# Designing a minibinder for a Bradyrhizobium DUF4375 protein

A tryptophan stands out among the strands that form this site on the target, a DUF4375 domain-containing protein from Bradyrhizobium. A 79-residue minibinder meets the site with its third and fourth helices. Nothing here is measured: structures and outcomes alike are computed.

Target sequence: MTRSPSIVPLVAADQDVYLVLEDFGSRLGRAWCETAEEDTSRATLVRRLIDGQYEHPSRIVAFNTAEGWSRDVTTDIADELRRRFVEIDEVTPALLEFLERAARH

Starting binder, the first running best: MKLSELIKLVKEKYKEGKISEKKAKKEIREIVKELDKEHGGKMEAILDNAEEIERDEGGIKFFLDFLEKVYKIFEKRNQ

Structure prediction before any mutation:
Amino acid sequence: MTRSPSIVPLVAADQDVYLVLEDFGSRLGRAWCETAEEDTSRATLVRRLIDGQYEHPSRIVAFNTAEGWSRDVTTDIADELRRRFVEIDEVTPALLEFLERAARH
Amino acid sequence: MKLSELIKLVKEKYKEGKISEKKAKKEIREIVKELDKEHGGKMEAILDNAEEIERDEGGIKFFLDFLEKVYKIFEKRNQ
């Protein structure tokens, strides 16, 4: 019986947490995506955006409970994705919608 | 007991129309202040930053839902 040896580099207690707000329109509304704690890193969020795992991503918020802050990072993430756009093999409609929404700010 | 559960209770009172938006925010701040004594005020600082998000998204419901998620993660990491 042993604990996972990977807990130190992958799931640190003070890592930033990224959450996505999806907007399904006026009839269905908005909802914060359910996200397992181990899946809250910036890298995982970016990968999921590129893979199209969010249908209607509208806002992204980051927070850190150990450092005591939270911030809307939608524009920051969108800027990263624009800089890396040529590296994305399959650009999904959801990703394009996200980038268009973020450009309105 | 847990901060996230207390926030959920305030959320339910608001959804049932038993308290106003202003009272709900006041109750949340009081709960956070009391429980944050063990954590150096970091959860209250998150609350202060989150109020900016609430103004942009136009609703106390999204504010309360967000805080519930933040504090669940906080509780897991302090356990």

## Mutant 1

Problem: Is a mutant combining Asn49 to Tyr, Ala50 to Arg, Ile53 to Val and Arg77 to Lys predicted to outperform the running best?

Solution: No, it is on par, so the start stays. The pose shifts, and binder position 49 trades the target's Ser70 for Leu21 and Trp32. Position 53 loses target Val61, position 50 finds no lasting partner, and position 77 leaves target Gln15 and Glu37 for Thr65.

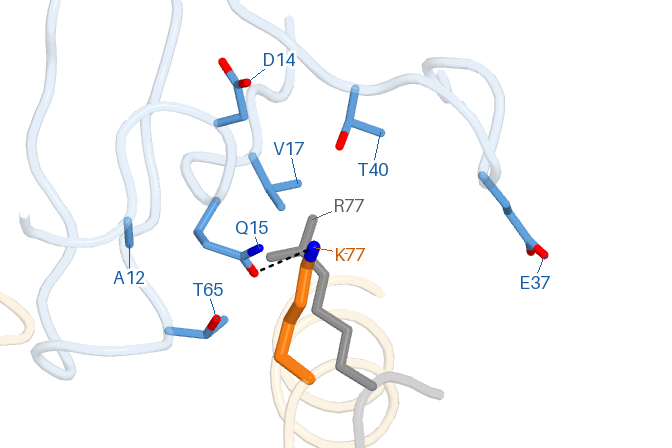
Binder Arg77 to Lys, old side chain gray and new orange, with target Gln15, Glu37 and Thr65 in blue. In every panel, a dashed line is a polar contact in that particular model; the discussion ignores those that don't recur across predictions.

## Mutant 2

Problem: What happens to predicted affinity when Lys42 to Met is introduced?

Solution: It falls, and the mutant cannot be placed reliably. In helix 3, the lysine hydrogen-bonds to the backbone of target Ala66, which methionine's side chain cannot do.

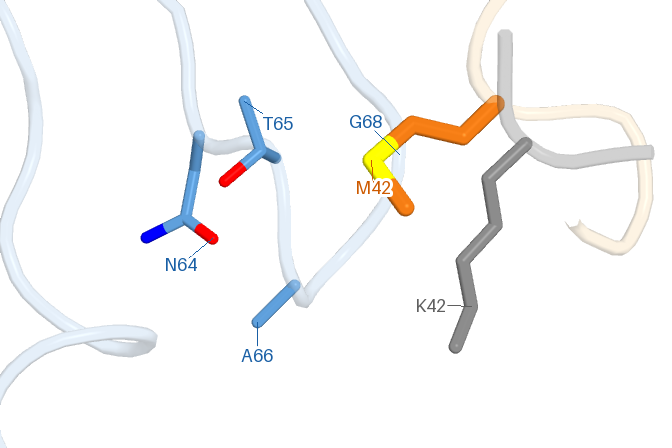
Lys42 to Met beside target Ala66 and Gly68.

## Mutant 3

Problem: How does Asn49 to Ile change predicted affinity?

Solution: It lowers it, leaving the pose uncertain. The asparagine rests against target Ser70, where a branched, nonpolar side chain may fit poorly.

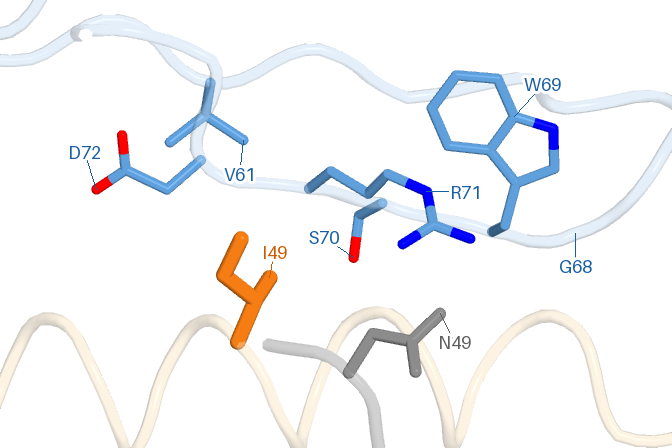
Asn49 to Ile near target Val61 and Ser70.

## Mutant 4

Problem: Would Arg77 to Tyr be a step backward?

Solution: Yes, predicted binding worsens, with no clear pose. In helix 4, the arginine forms a salt bridge with target Glu37 and hydrogen-bonds to the backbone of target Gln15. Neutral tyrosine probably cannot replace that pairing.

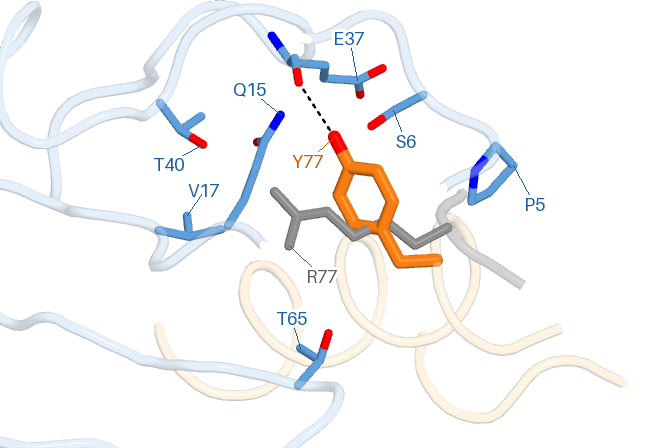
Arg77 to Tyr with target Gln15 and Glu37.

## Mutant 5

Problem: Is Asn49 to Arg with Asp56 to Leu expected to beat the running best?

Solution: No, it underperforms. Beforehand, binder Asn49 touches target Ser70, and binder Asp56 lies near the like-charged target Asp72. Removing that repulsion might seem helpful, and without a dependable pose the loss goes unexplained.

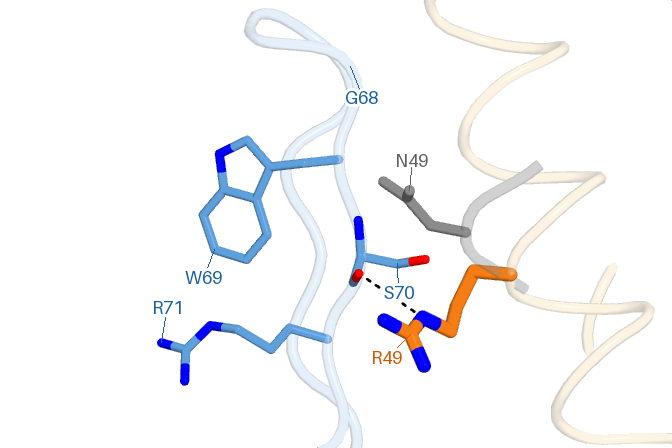
Asn49 to Arg near target Ser70 and Arg71.

## Mutant 6

Problem: What happens to computed affinity with Lys76 to Asp?

Solution: It holds steady, and the start remains the running best. The lysine lies against target Glu37, whereas aspartate brings a like charge close, apparently at little cost.

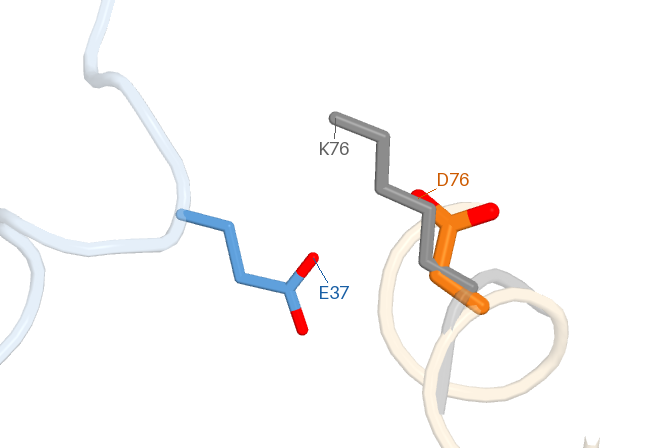
Lys76 to Asp beside target Glu37.

## Mutant 7

Problem: How do Asp48 to Asn, Asn49 to Arg, Phe62 to Tyr and Val70 to Ala change predicted affinity?

Solution: They raise it greatly, and all are carried forward. Binder Arg49 reaches across target Val61, Ser70 and Arg71, hydrogen-bonding to the serine's backbone. Binder Tyr62 adds a hydrogen bond to target Arg30. Position 70 still touches target Phe63, and position 48 still has no stable partner. The new bonds plausibly help, but no mutation can be credited alone.

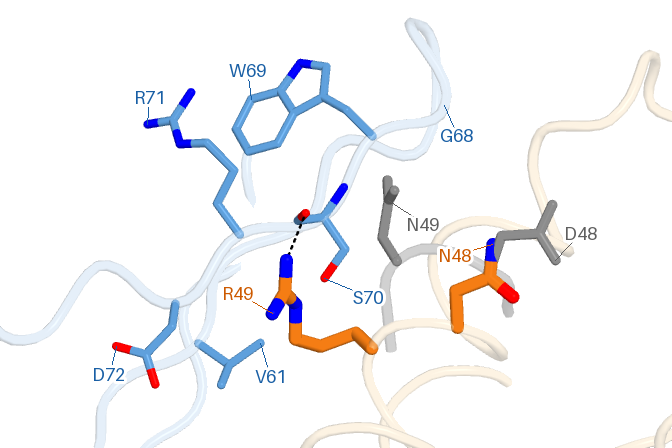
Asn49 to Arg and Asp48 to Asn, with target Val61, Ser70 and Arg71.

## Mutant 8

Problem: Would Asp56 to Leu set this binder back?

Solution: No, predicted binding improves, giving a new running best. The aspartate by now forms a salt bridge with target Arg59; leucine keeps only the packing, perhaps suiting the arginine's nonpolar stem. Binder Asp65 and Lys69 also gain hydrogen bonds to the backbone of target Trp32. Mutant 5 loses ground with the same Arg49 and Leu56, so context seems to matter.

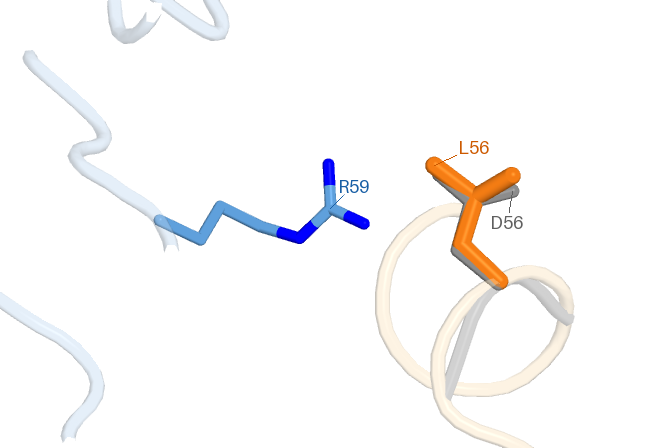
Asp56 to Leu beside target Arg59.

## Mutant 9

Problem: Is Tyr62 to Pro predicted to outperform the running best?

Solution: No, it does worse. Proline still touches target Arg30 and makes a backbone hydrogen bond to target Trp32, but has no hydroxyl to offer the arginine. Binder Leu56 also leaves target Arg59, which may add to the cost.

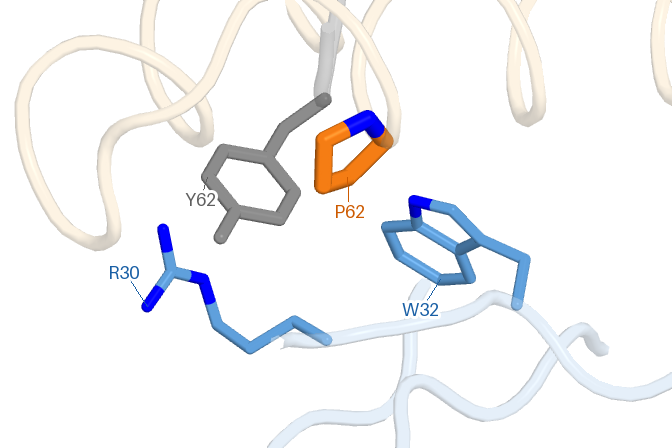
Tyr62 to Pro with target Arg30 and Trp32.

## Mutant 10

Problem: What happens to modelled affinity with Glu57 to Ala, Asp65 to Ile, Lys69 to Thr and Asn78 to Leu?

Solution: It falls sharply, and no trustworthy pose emerges. The mutations remove binder Glu57's salt bridges to target Arg30 and Arg59, along with the side chains at 65 and 69 that bond to target Trp32's backbone. Binder Asn78 only grazes target Thr65 and seems a less likely cause.

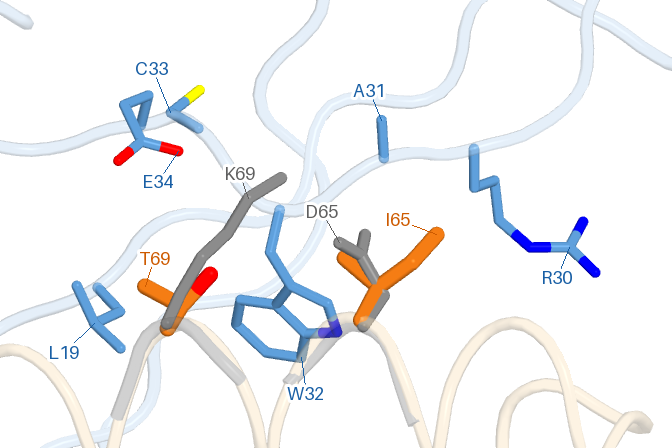
Lys69 to Thr and Asp65 to Ile, overlaid on the earlier pose, near target Trp32 and Glu34.

## Mutant 11

Problem: How does Ala45 to Gln change predicted affinity?

Solution: It lowers it greatly, and placement becomes unreliable. This helix 3 alanine sits against target Trp69, where a polar amide may be hard to accommodate.

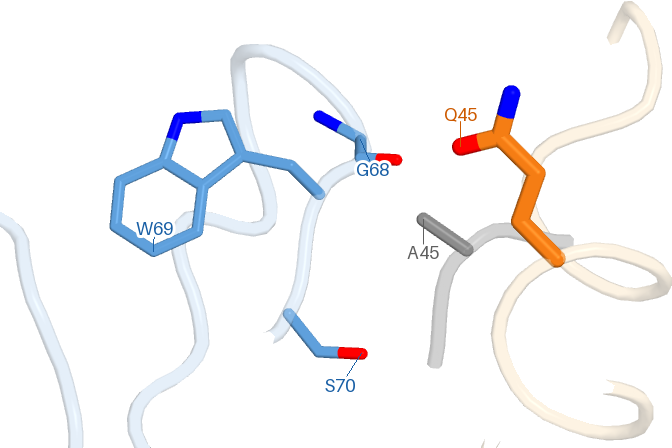
Ala45 to Gln near target Gly68, Trp69 and Ser70.

## Mutant 12

Problem: Would Ala45 to Leu be a step backward?

Solution: No, it is a predicted step forward and is kept. Leucine retains target Trp69 and spreads onto the target's Thr65, Gly68 and Ser70. Glutamine's trouble therefore looks more like polarity than size.

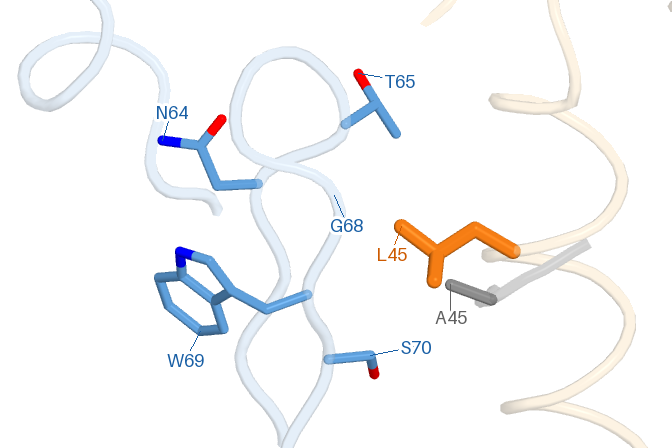
Ala45 to Leu with target Thr65, Gly68, Trp69 and Ser70.

## Mutant 13

Problem: Is Phe66 to Val with Ala70 to Val expected to beat the running best?

Solution: No, it does far worse and lacks a settled pose. Binder Phe66 nestles among target Leu19, Trp32, Val61 and Phe63, a hydrophobic patch that valine probably cannot span. Position 70, against target Phe63, holds valine in the starting design, so suspicion falls mainly on position 66.

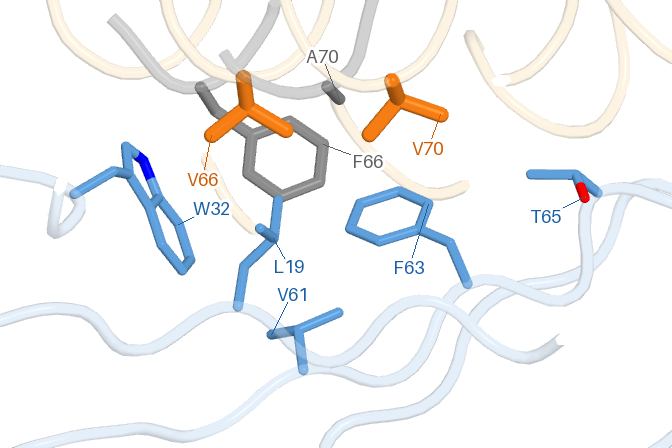
Phe66 to Val and Ala70 to Val, with target Leu19, Trp32, Val61 and Phe63.

## Mutant 14

Problem: What happens to predicted affinity when Lys69 to Thr is introduced?

Solution: It drops steeply. The lysine lies along target Trp32 and Glu34 and bonds to the tryptophan's backbone, while the shorter threonine touches only target Leu19. Binder Asp65 loses the tryptophan too, suggesting that these helix 4 neighbours work together.

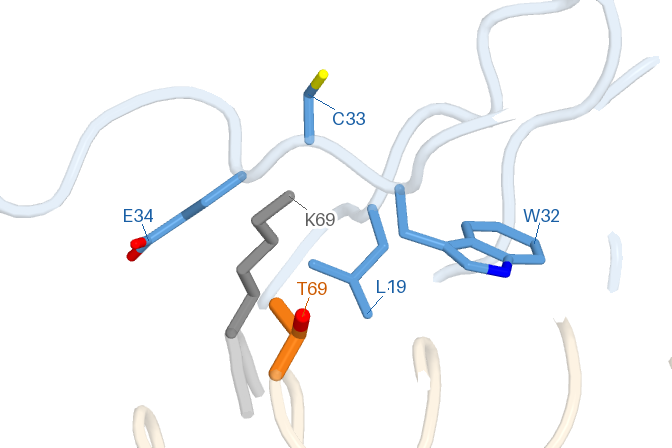
Lys69 to Thr near target Leu19, Trp32 and Glu34.

## Mutant 15

Problem: How does Phe66 to Arg change computed affinity?

Solution: It lowers it severely, with no convincing pose. Arginine would put a charge where the ring meets target Leu19, Trp32, Val61 and Phe63, probably a poor match for such nonpolar surroundings.

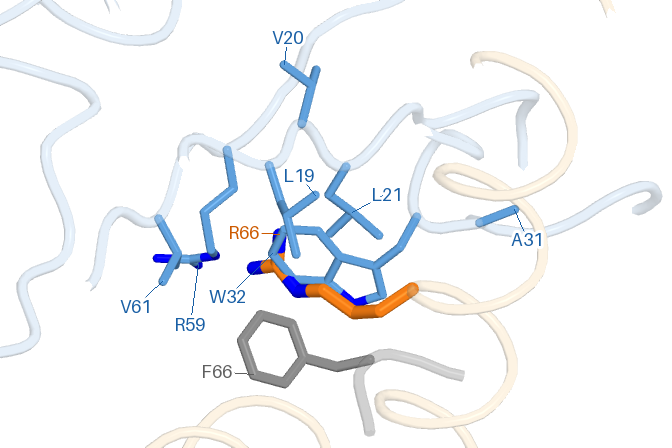
Phe66 to Arg, overlaid on the earlier pose, with target Leu19, Trp32 and Val61.

## Mutant 16

Problem: Would Ile46 to Phe, Ile53 to Ala, Lys69 to Tyr and Arg77 to Val set the binder back?

Solution: Yes, predicted binding is far worse and the pose doubtful. In the running best, Ile46 touches target Phe63 and Thr65, while positions 53 and 69 meet target Trp32. Binder Arg77 bonds to target Gln15, Glu37 and Thr40, as valine's side chain cannot. The blame cannot be apportioned.

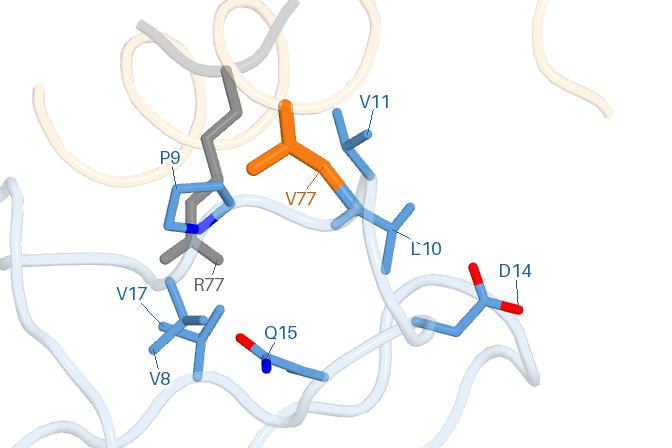
Arg77 to Val near target Gln15 and Val17.

## Mutant 17

Problem: Is Leu45 to Tyr with Ile46 to Ser predicted to outperform the running best?

Solution: No, it falls far short and cannot be positioned with confidence. The leucine and isoleucine together cover target Phe63, Thr65 and Trp69. Tyrosine may crowd that surface, or small, polar serine may leave it bare.

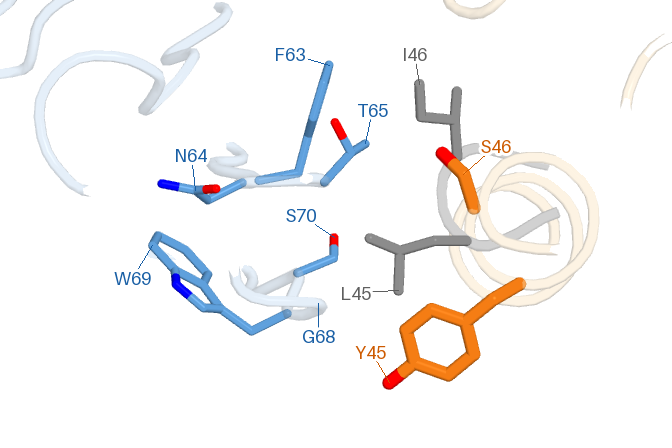
Leu45 to Tyr and Ile46 to Ser, overlaid on the earlier pose, with target Phe63, Thr65 and Trp69.

## Mutant 18

Problem: What happens to predicted affinity when Met43 to Leu and Phe63 to Ala are introduced into the binder?

Solution: It rises, and both are kept. Neither position has a lasting target contact before or after. Elsewhere, binder Tyr62 regains a backbone hydrogen bond to target Trp32, while binder Arg77 loses its salt bridge to target Glu37. The contacts do not clearly explain the gain.

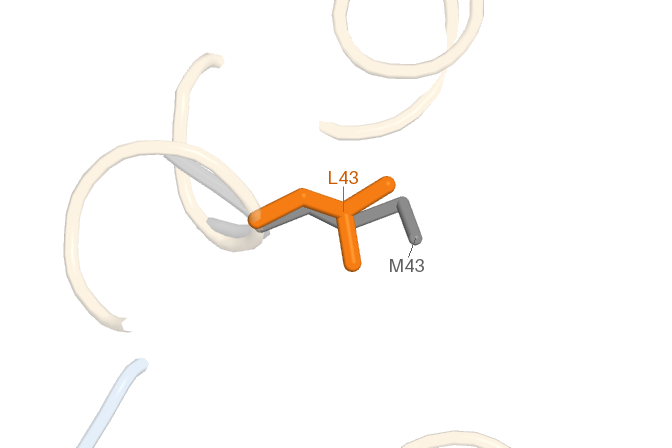
Met43 to Leu, with no target residue near enough to draw.

## What this target wants

Mutant 18 is the best design overall, predicted to bind far better than the start. It also carries the mutations of mutants 7, 8 and 12.

Final binder: MKLSELIKLVKEKYKEGKISEKKAKKEIREIVKELDKEHGGKLELILNRAEEIERLEGGIKYALDFLEKAYKIFEKRNQ

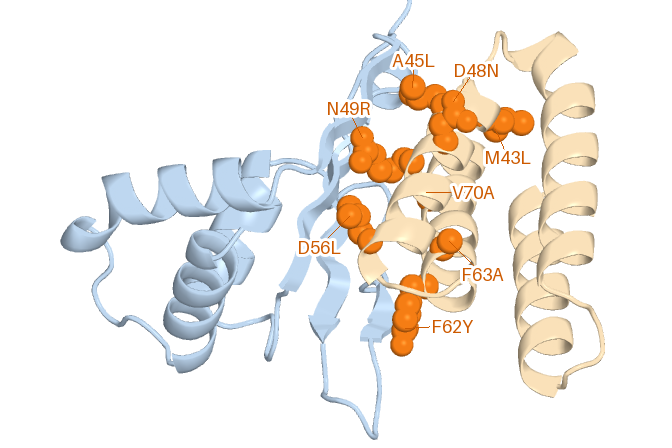
The final complex, target pale blue and binder pale orange, with side chains that differ from the start as orange spheres.

The predictions favor a nonpolar core: phenylalanine at binder position 66 against target Leu19, Trp32, Val61 and Phe63, with leucine at 45 and probably isoleucine at 46 covering the surface around target Thr65.

Around it they favor long or polar side chains that find partners, most clearly lysine at 69 for target Trp32's backbone, tyrosine at 62 for target Arg30 and arginine at 77 for target Gln15 and Glu37. Arginine at 49 on target Ser70 and glutamate at 57 between target Arg30 and Arg59 fit this pattern, though they are tested only in combinations. At 56, once the mutant 7 changes are present, leucine outdoes a salt-bridging aspartate.

The predictions argue against charge or, probably, a small side chain at 66, a polar amide at 45, proline at 62 and shortening the lysine at 69.